Engineer: The target is an acyl carrier protein from Nocardiaceae: MSETLAGVADIATAFGSATGISRDLRPDDSLTKDLGIDSIASIEMMGLLESRFGVNLIDNPRIVGTETVLQLVDLINDLQTGRVA

The starting nanobody, numbered sequentially along its chain: EVQLLESGGGLVQPGGSLRLSCAASGRTSSLFGMGWFRQAPGKGREFVATIVRIFGIKYYGDSVKGRFTISRDNSKNTAYLQMNSLRAEDTAVYYCAAATDPSSDYGGPDDYDYWGQGTQVTVSS

Predicted structure:
């Protein structure tokens, strides 16, 4: 019995797949300022993460306020665990 | 189903500043980008700036980069365009636009599904 929870490494994998850039990410890295994610890369990243974790990120209102790697991790995990309640 | 309401246009001296607002109402959850185009007399619509729903990614036209700043108030479904260091060449009707396709490139008017009525910005000494 295990739930698949997102971590920083999962964000790094999606970032690398979308941009071709392989780097370590920190929880406080800014998605736009530190990682430089553009609109096309953001869509590809969201698709990869949605598929992996079974969540809908693109339509969630919180995506608008998601600025850091950790905030994205928290959003994914909230969406997965919130469905149990 | 989406309505865009612009405000903030007016007359300003060169070097001055203006702030445009665009309030969205209706099915605003379908919007993935909000921004501005401008149209001077005898010219086509020129891309000015767009802010994208995902992560607040921002795009600027080359002629305004460094002088204009786009932002969004998520609680009001409102985008703002802060225009600083205004020049005579910035004189135009400014149109708010909104896109529903998340895969848009946002630089061309064809990617935008909703348009405001336009607000006049005039920069003259």
């Amino acid at each position: 019995m295990s739930e698949t929870l997102a971590g920083v490494a999962d964000i790094a994998t999606a970032f690398g797949s979308a941009t071709g850039i392989s780097r370590d990410l920190r929880p406080d890295d800014s998605l736009t300022k530190d990682l430089g994610i553009d609109s096309i890369a953001s869509i590809e990243m969201m698709g990869l993460l949605e598929s992996r974790f079974g969540v809908n990120l693109i339509d969630n209102p919180r995506i608008v306020g998601t600025e850091t790697v950790l905030q994205l991790v928290d959003l994914i995990n909230d969406l997965q665990t919130g469905r149990v309640a | 189903e989406v309505q865009l309401l612009e405000s903030g246009g007016g007359l300003v001296q060169p070097g001055g500043s203006l702030r445009l607002s665009c309030a969205a109402s209706g099915r605003t959850s379908s919007l993935f980008g909000m921004g501005w185009f401008r149209q001077a007399p005898g010219k086509g619509r020129e891309f000015v700036a767009t802010i994208v729903r995902i992560f607040g990614i921002k795009y600027y036209g080359d002629s305004v980069k460094g002088r204009f700043t786009i932002s969004r108030d998520n609680s009001k479904n409102t985008a703002y365009l802060q225009m600083n260091s205004l020049r005579a060449e910035d004189t135009a009707v400014y149109y708010c636009a909104a896109a529903t396709d998340p895969s848009s490139d946002y630089g061309g008017p064809d990617d935008y599904d909703y348009w405001g009525q336009g607000t006049q910005v005039t920069v003259s000494s």

Analyst: Every structure and binding effect here is a computational prediction, with no experimental measurement behind it.

Engineer: What do Val52Thr and Arg53Gln do in the binder's CDR2?

Analyst: They are expected to hurt, so the start remains the running best. Binder Arg53 hydrogen-bonds to the backbone of target Ile58 and Asp59 and lies against Ile63 and Val64, while Val52 only grazes target Ser39. Shorter glutamine may not cover that span, but the variant has no reliable pose to check.

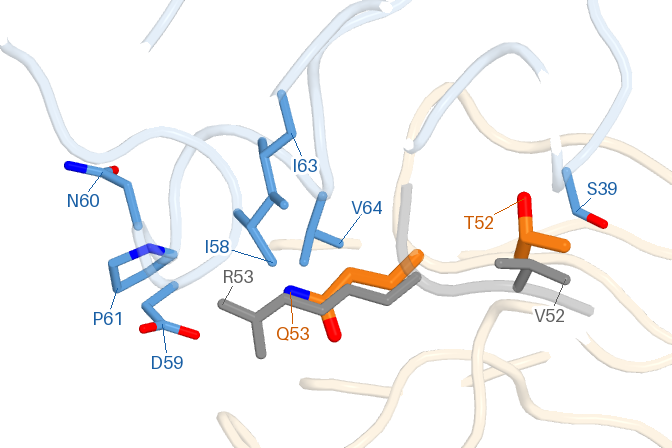
Arg53Gln and Val52Thr near target Ser39, Ile58 and Asp59, with old side chains gray, new ones orange and target residues blue. Each close-up shows one of several predicted models, with close polar atoms joined by dashes; the text follows the consensus of the predictions, so the two can differ.

Engineer: How about Ser30Arg in CDR1, with Ser104Asn, Pro109Leu and Asp110Ala in CDR3?

Analyst: A predicted gain, and the new running best. Asn104 reaches target Ile40, where serine only brushed target Ser39. The other three make no lasting contact, and binder Arg53 loses its backbone bond to target Asp59. No single mutation can be credited.

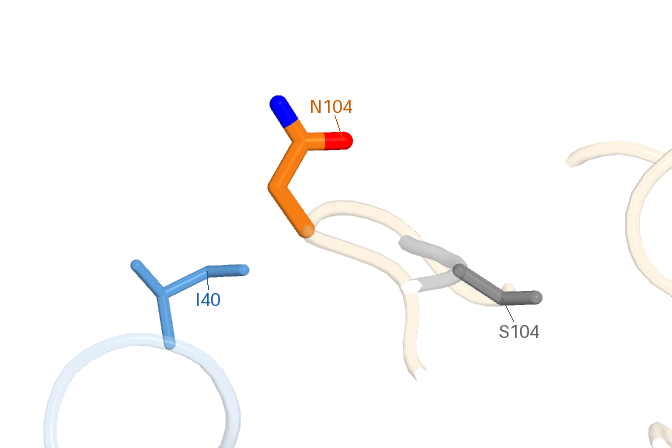
Ser104Asn beside target Ile40, with the old binder overlaid on the new pose.

Engineer: And Arg53Tyr, Ile54Tyr, Phe55Tyr and Ile57Thr, all in CDR2?

Analyst: The predicted effect is strongly negative, with no dependable pose. In the running best, Phe55 nestles among target Leu31, Ile37, Met46, Ile63 and Leu72, flanked by the binder's two isoleucines. That greasy pocket probably has little room for added bulk or hydroxyls. Arg53's salt bridge to target Asp59 is also forfeited.

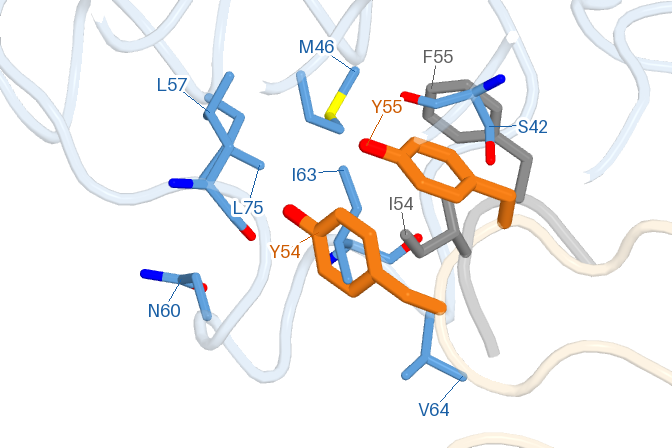
Phe55Tyr and Ile54Tyr overlaid on the earlier pose, near target Ser42, Met46 and Ile63.

Engineer: What about Arg53Lys with Tyr59Arg?

Analyst: That pair is predicted to diminish binding, and its placement is uncertain. Lysine keeps the charge but offers fewer hydrogen-bonding options near target Ile58 and Asp59. The binder also gives up Tyr59, which bonds to the backbone of target Ser39.

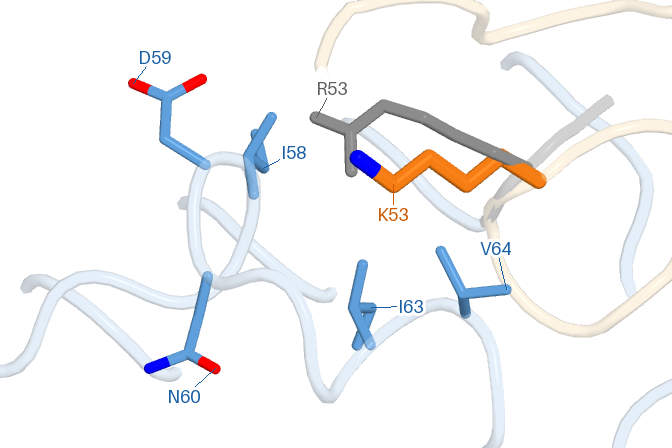
Arg53Lys near target Ile58, Asp59 and Val64.

Engineer: Suppose Arg53Lys comes with Ile57Asn instead.

Analyst: A predicted loss, again without a settled pose. Binder Ile57 rests against target Ile37 and Asp38, where polar asparagine may fit poorly. Lysine is shared with the previous round but never appears alone, so its part is unclear.

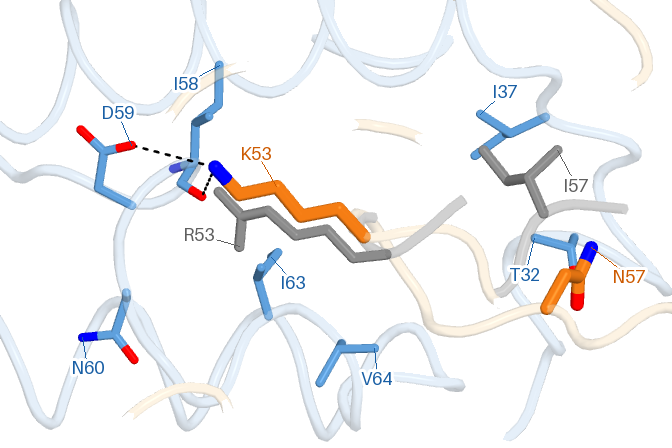
Arg53Lys and Ile57Asn near target Ile37, Ile58 and Asp59.

Engineer: Next are Arg53Phe, Gly56Ser and Tyr106Lys.

Analyst: The variant is far less likely to bind, by the model, and cannot be placed reliably. Phenylalanine can form neither Arg53's hydrogen bond nor its salt bridge. Serine may crowd target Thr32 and Val64, which glycine skims, and lysine replaces a tyrosine bonded to target Ser39.

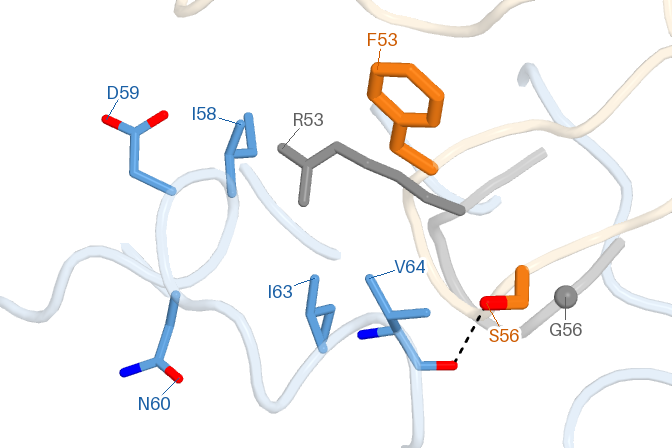
Arg53Phe and Gly56Ser near target Ile58, Asp59 and Val64.

Engineer: What happens when Val52Thr and Arg53Gln go onto the current running best?

Analyst: Here they are expected to help, and both are kept. Gln53 retains the bond to target Ile58's backbone but drops the Asp59 salt bridge, while Thr52 lightly touches target Ser39 and Val64. Binder Arg30 now meets Ile58 and pairs with Asp59. Binder Gly56 gains a backbone bond to Val64, which framework Arg72 also contacts, though Tyr59 loosens from Ser39. Arg30, absent in the first round, plausibly takes over the charge pairing, which would explain the reversal.

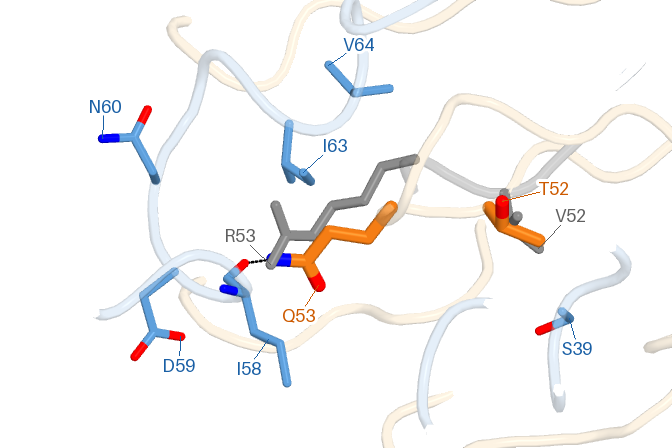
Arg53Gln and Val52Thr near target Ser39, Ile58 and Val64.

Engineer: How do Arg30Pro, Gly56Asn, Tyr59Phe and Ser103Val fare?

Analyst: They bring a large predicted loss and no trustworthy pose. Proline removes the salt bridge to target Asp59. Asparagine may disturb glycine's close backbone pairing with target Val64, and valine alters a residue whose backbone bonds to target Ser39.

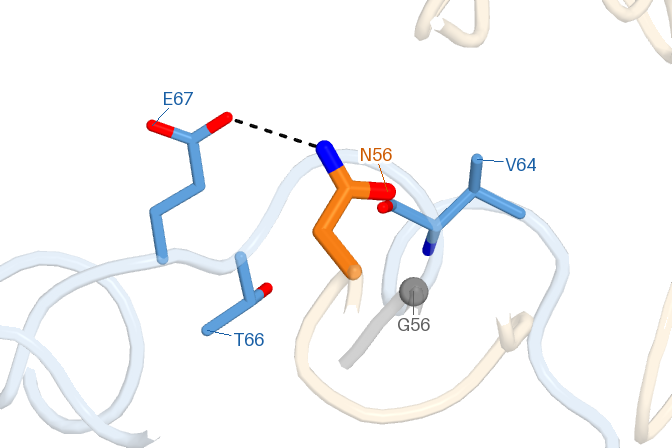
Gly56Asn near target Val64, Thr66 and Glu67.

Engineer: And Ile54Val, Tyr59Arg, Ser103Pro and Tyr106Leu?

Analyst: These are expected to hurt badly. Smaller Val54 still touches target Ser42, Ile43 and Met46 but no longer reaches Ile58. Pro103, lacking an amide hydrogen, loses the backbone bond to target Ser39. Arg59 finds no partner, Leu106 stays marginal, and framework Asn74 leaves target Pro61.

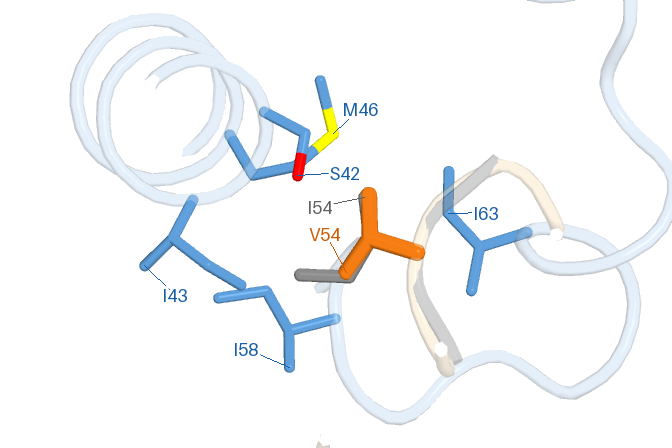
Ile54Val among target Ser42, Ile43, Met46 and Ile58.

Engineer: What about Arg30Tyr with Ile54His?

Analyst: Binding is predicted to diminish sharply, leaving the pose unresolved. Tyrosine offers no charge to target Asp59, and histidine brings a polar ring to the oily patch of target Ile43, Met46 and Ile58. Either could be responsible.

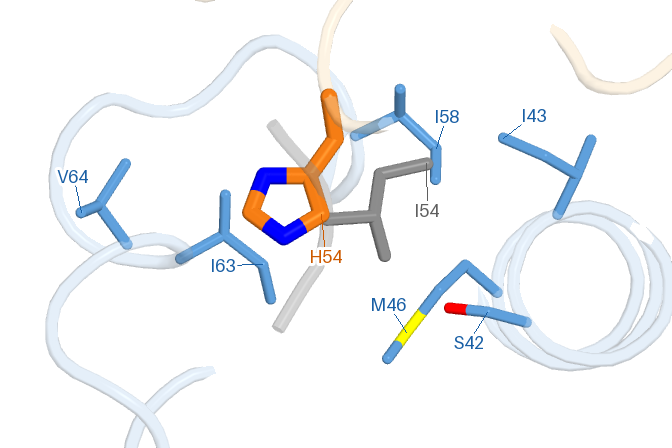
Ile54His near target Ile43, Met46 and Ile58.

Engineer: Now take Arg30Leu, Phe55Ser, Tyr59Ser and Ser103Tyr.

Analyst: The predicted effect is heavily negative, and no clear pose emerges. Serine would leave Phe55's pocket mostly empty, and leucine cannot form a salt bridge with target Asp59. Those seem likelier causes than losing Tyr59's faint contact, though bulky Tyr103 may contribute.

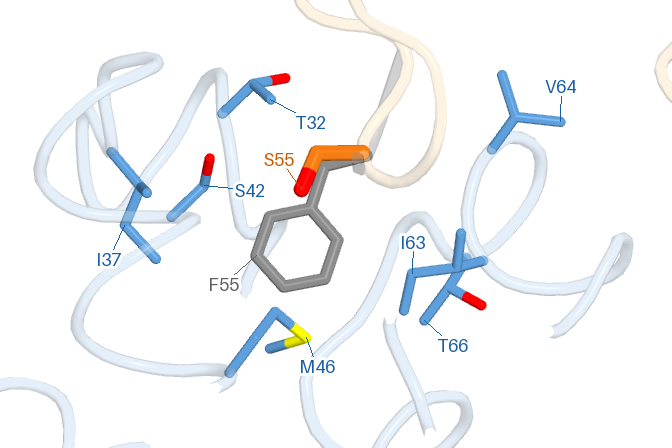
Phe55Ser overlaid on the earlier pose, near target Ile37, Met46 and Ile63.

Engineer: What if Gln53Arg restores the arginine, alongside Asn104Arg?

Analyst: That is a large predicted loss, despite some new contacts. Arg53 bonds to the backbone of target Asp59 as well as Ile58, and Arg104 makes a backbone bond to target Ser39. But binder Arg30 leaves Ile58, and Phe55 loses its backbone bond to target Ile63 and its contact with Thr66. The local gains may come at the cost of seating Phe55 properly.

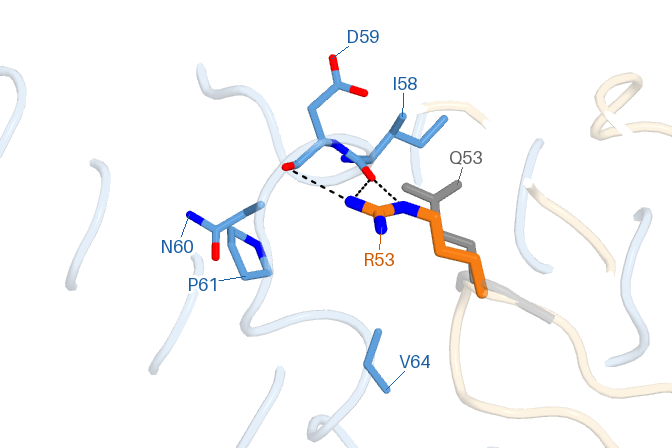
Gln53Arg near target Ile58, Asp59 and Val64.

Engineer: How about Arg30Ile, Ile57Val and Pro102Arg?

Analyst: By the model, binding becomes much less likely, and the pose is doubtful. The salt bridge to target Asp59 goes, valine has less reach toward target Thr32 and Asp38, and a charged side chain replaces the proline lying against hydrophobic target Ile43.

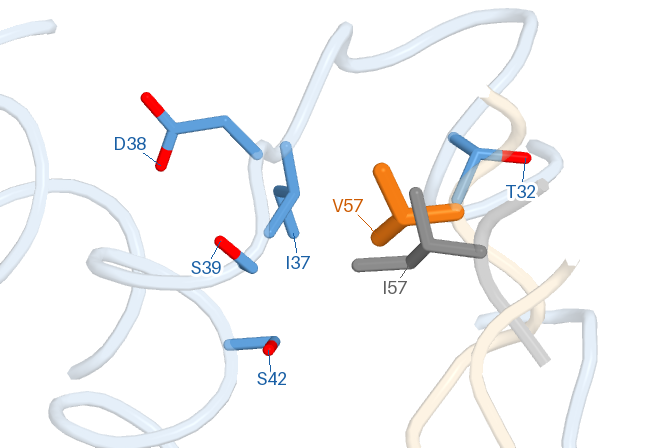
Ile57Val near target Thr32, Ile37 and Asp38.

Engineer: And Ser29Asp with Ile57Thr?

Analyst: They are expected to hurt considerably, with no firm placement. Binder Ser29 sits at the edge of target Asp59, so aspartate may be repelled. Threonine also shrinks the nonpolar surface that Ile57 presents to target Thr32 and Asp38.

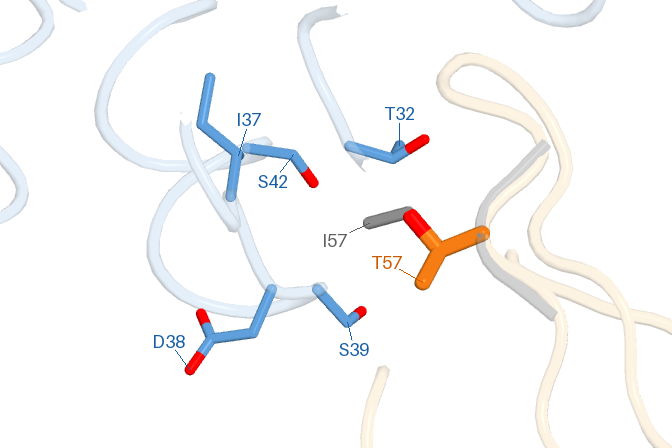
Ile57Thr overlaid on the earlier pose, near target Thr32 and Asp38.

Engineer: What do Phe55Trp and Ile57Phe do?

Analyst: They are predicted to diminish binding greatly, and the model cannot settle on a pose. Phe55 already reaches target Leu72 in its pocket, and Ile57 lies against target Thr32 and Asp38. Larger rings may overcrowd these sites despite being hydrophobic.

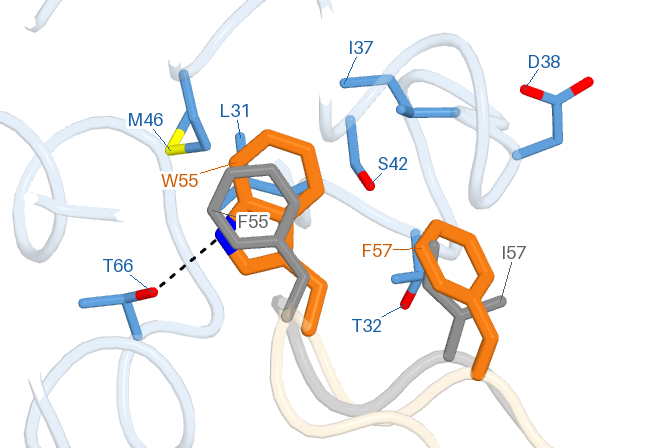
Phe55Trp and Ile57Phe near target Leu31, Ile37, Asp38 and Met46.

Engineer: Consider Arg30Asp, Phe32Asn, Phe55Leu and Tyr106Phe.

Analyst: A steep predicted loss, without a credible pose. Aspartate would repel target Asp59, asparagine gives up Phe32's aromatic contact with target Ile58, and leucine may underfill the pocket. Tyr106 had only slight contact with target Ser39.

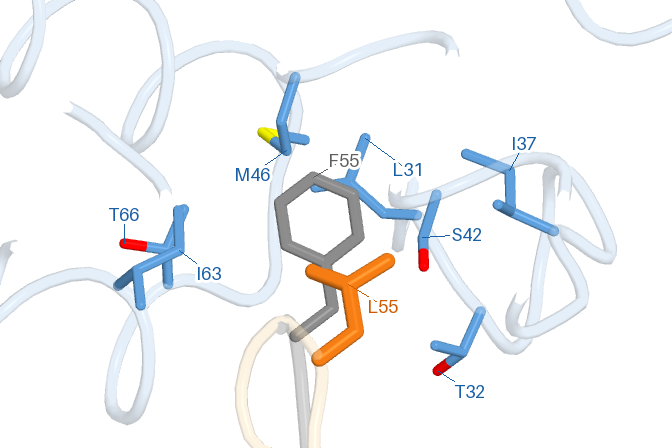
Phe55Leu among target Leu31, Ile37, Met46 and Ile63.

Engineer: What about Asp101Thr and Ser103Thr in CDR3?

Analyst: The pair is predicted to boost binding and joins the running best. Thr103 keeps the backbone bond to target Ser39, and position 101 has no steady contact before or after. Neighboring Asn104 gains hydrogen bonds to target Asp38 and Ser39's backbone, suggesting a better positioned loop.

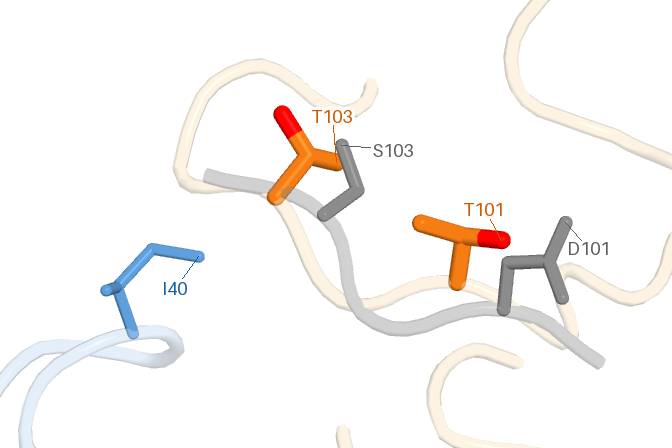
Ser103Thr and Asp101Thr with target Ile40.

Engineer: And Tyr59Thr, Ala99Ser and Asp111Pro?

Analyst: The predicted effect is positive, so they are carried forward. None of the new residues holds a steady contact, and Tyr59 only brushed target Asp38 and Ser39. Framework Ser75 gains target Pro61, while binder Phe32 leaves target Ile58 and Tyr106 loses a hydrogen bond to Ser39. These contacts don't explain the gain.

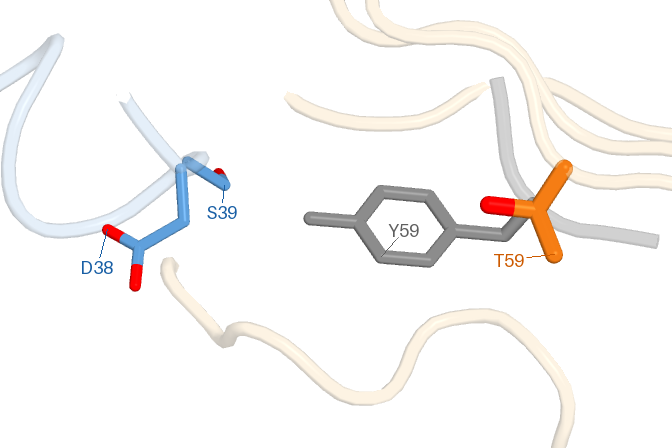
Tyr59Thr near target Asp38 and Ser39.

Engineer: Which design is best overall?

Analyst: That last one, with a confidently modelled interface and a large predicted gain over the start: EVQLLESGGGLVQPGGSLRLSCAASGRTSRLFGMGWFRQAPGKGREFVATITQIFGIKTYGDSVKGRFTISRDNSKNTAYLQMNSLRAEDTAVYYCAASTTPTNDYGGLAPYDYWGQGTQVTVSS

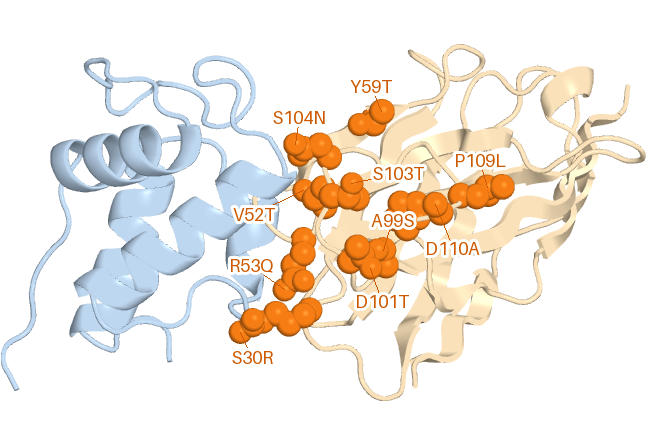
The final complex, with the target pale blue, the binder pale orange and side chains that differ from the start as orange spheres.

Engineer: What does this target want from a binder?

Analyst: The predictions favor a hydrophobic CDR2 tip: Phe55 in the pocket of target Leu31, Ile37, Met46, Ile63 and Leu72, Ile54 against target Ile43 and Ile58, and Ile57 beside target Thr32 and Asp38. Backbone bonds from binder Phe55 and Gly56 to target Ile63 and Val64 secure it.

Around that core, they favor a positive charge at binder position 30 for target Asp59 and, with that in place, neutral Gln53 bonding to target Ile58's backbone. Binder Thr103 and Asn104 supply hydrogen bonds along target Asp38 to Ile40, while Phe32 and Pro102 cover target Ile43.

They disfavor resizing the hydrophobic tip or making it polar, replacing Gly56, removing Arg30 and putting acids near target Asp59. Since the mutations all come in groups, each single-position preference remains an inference.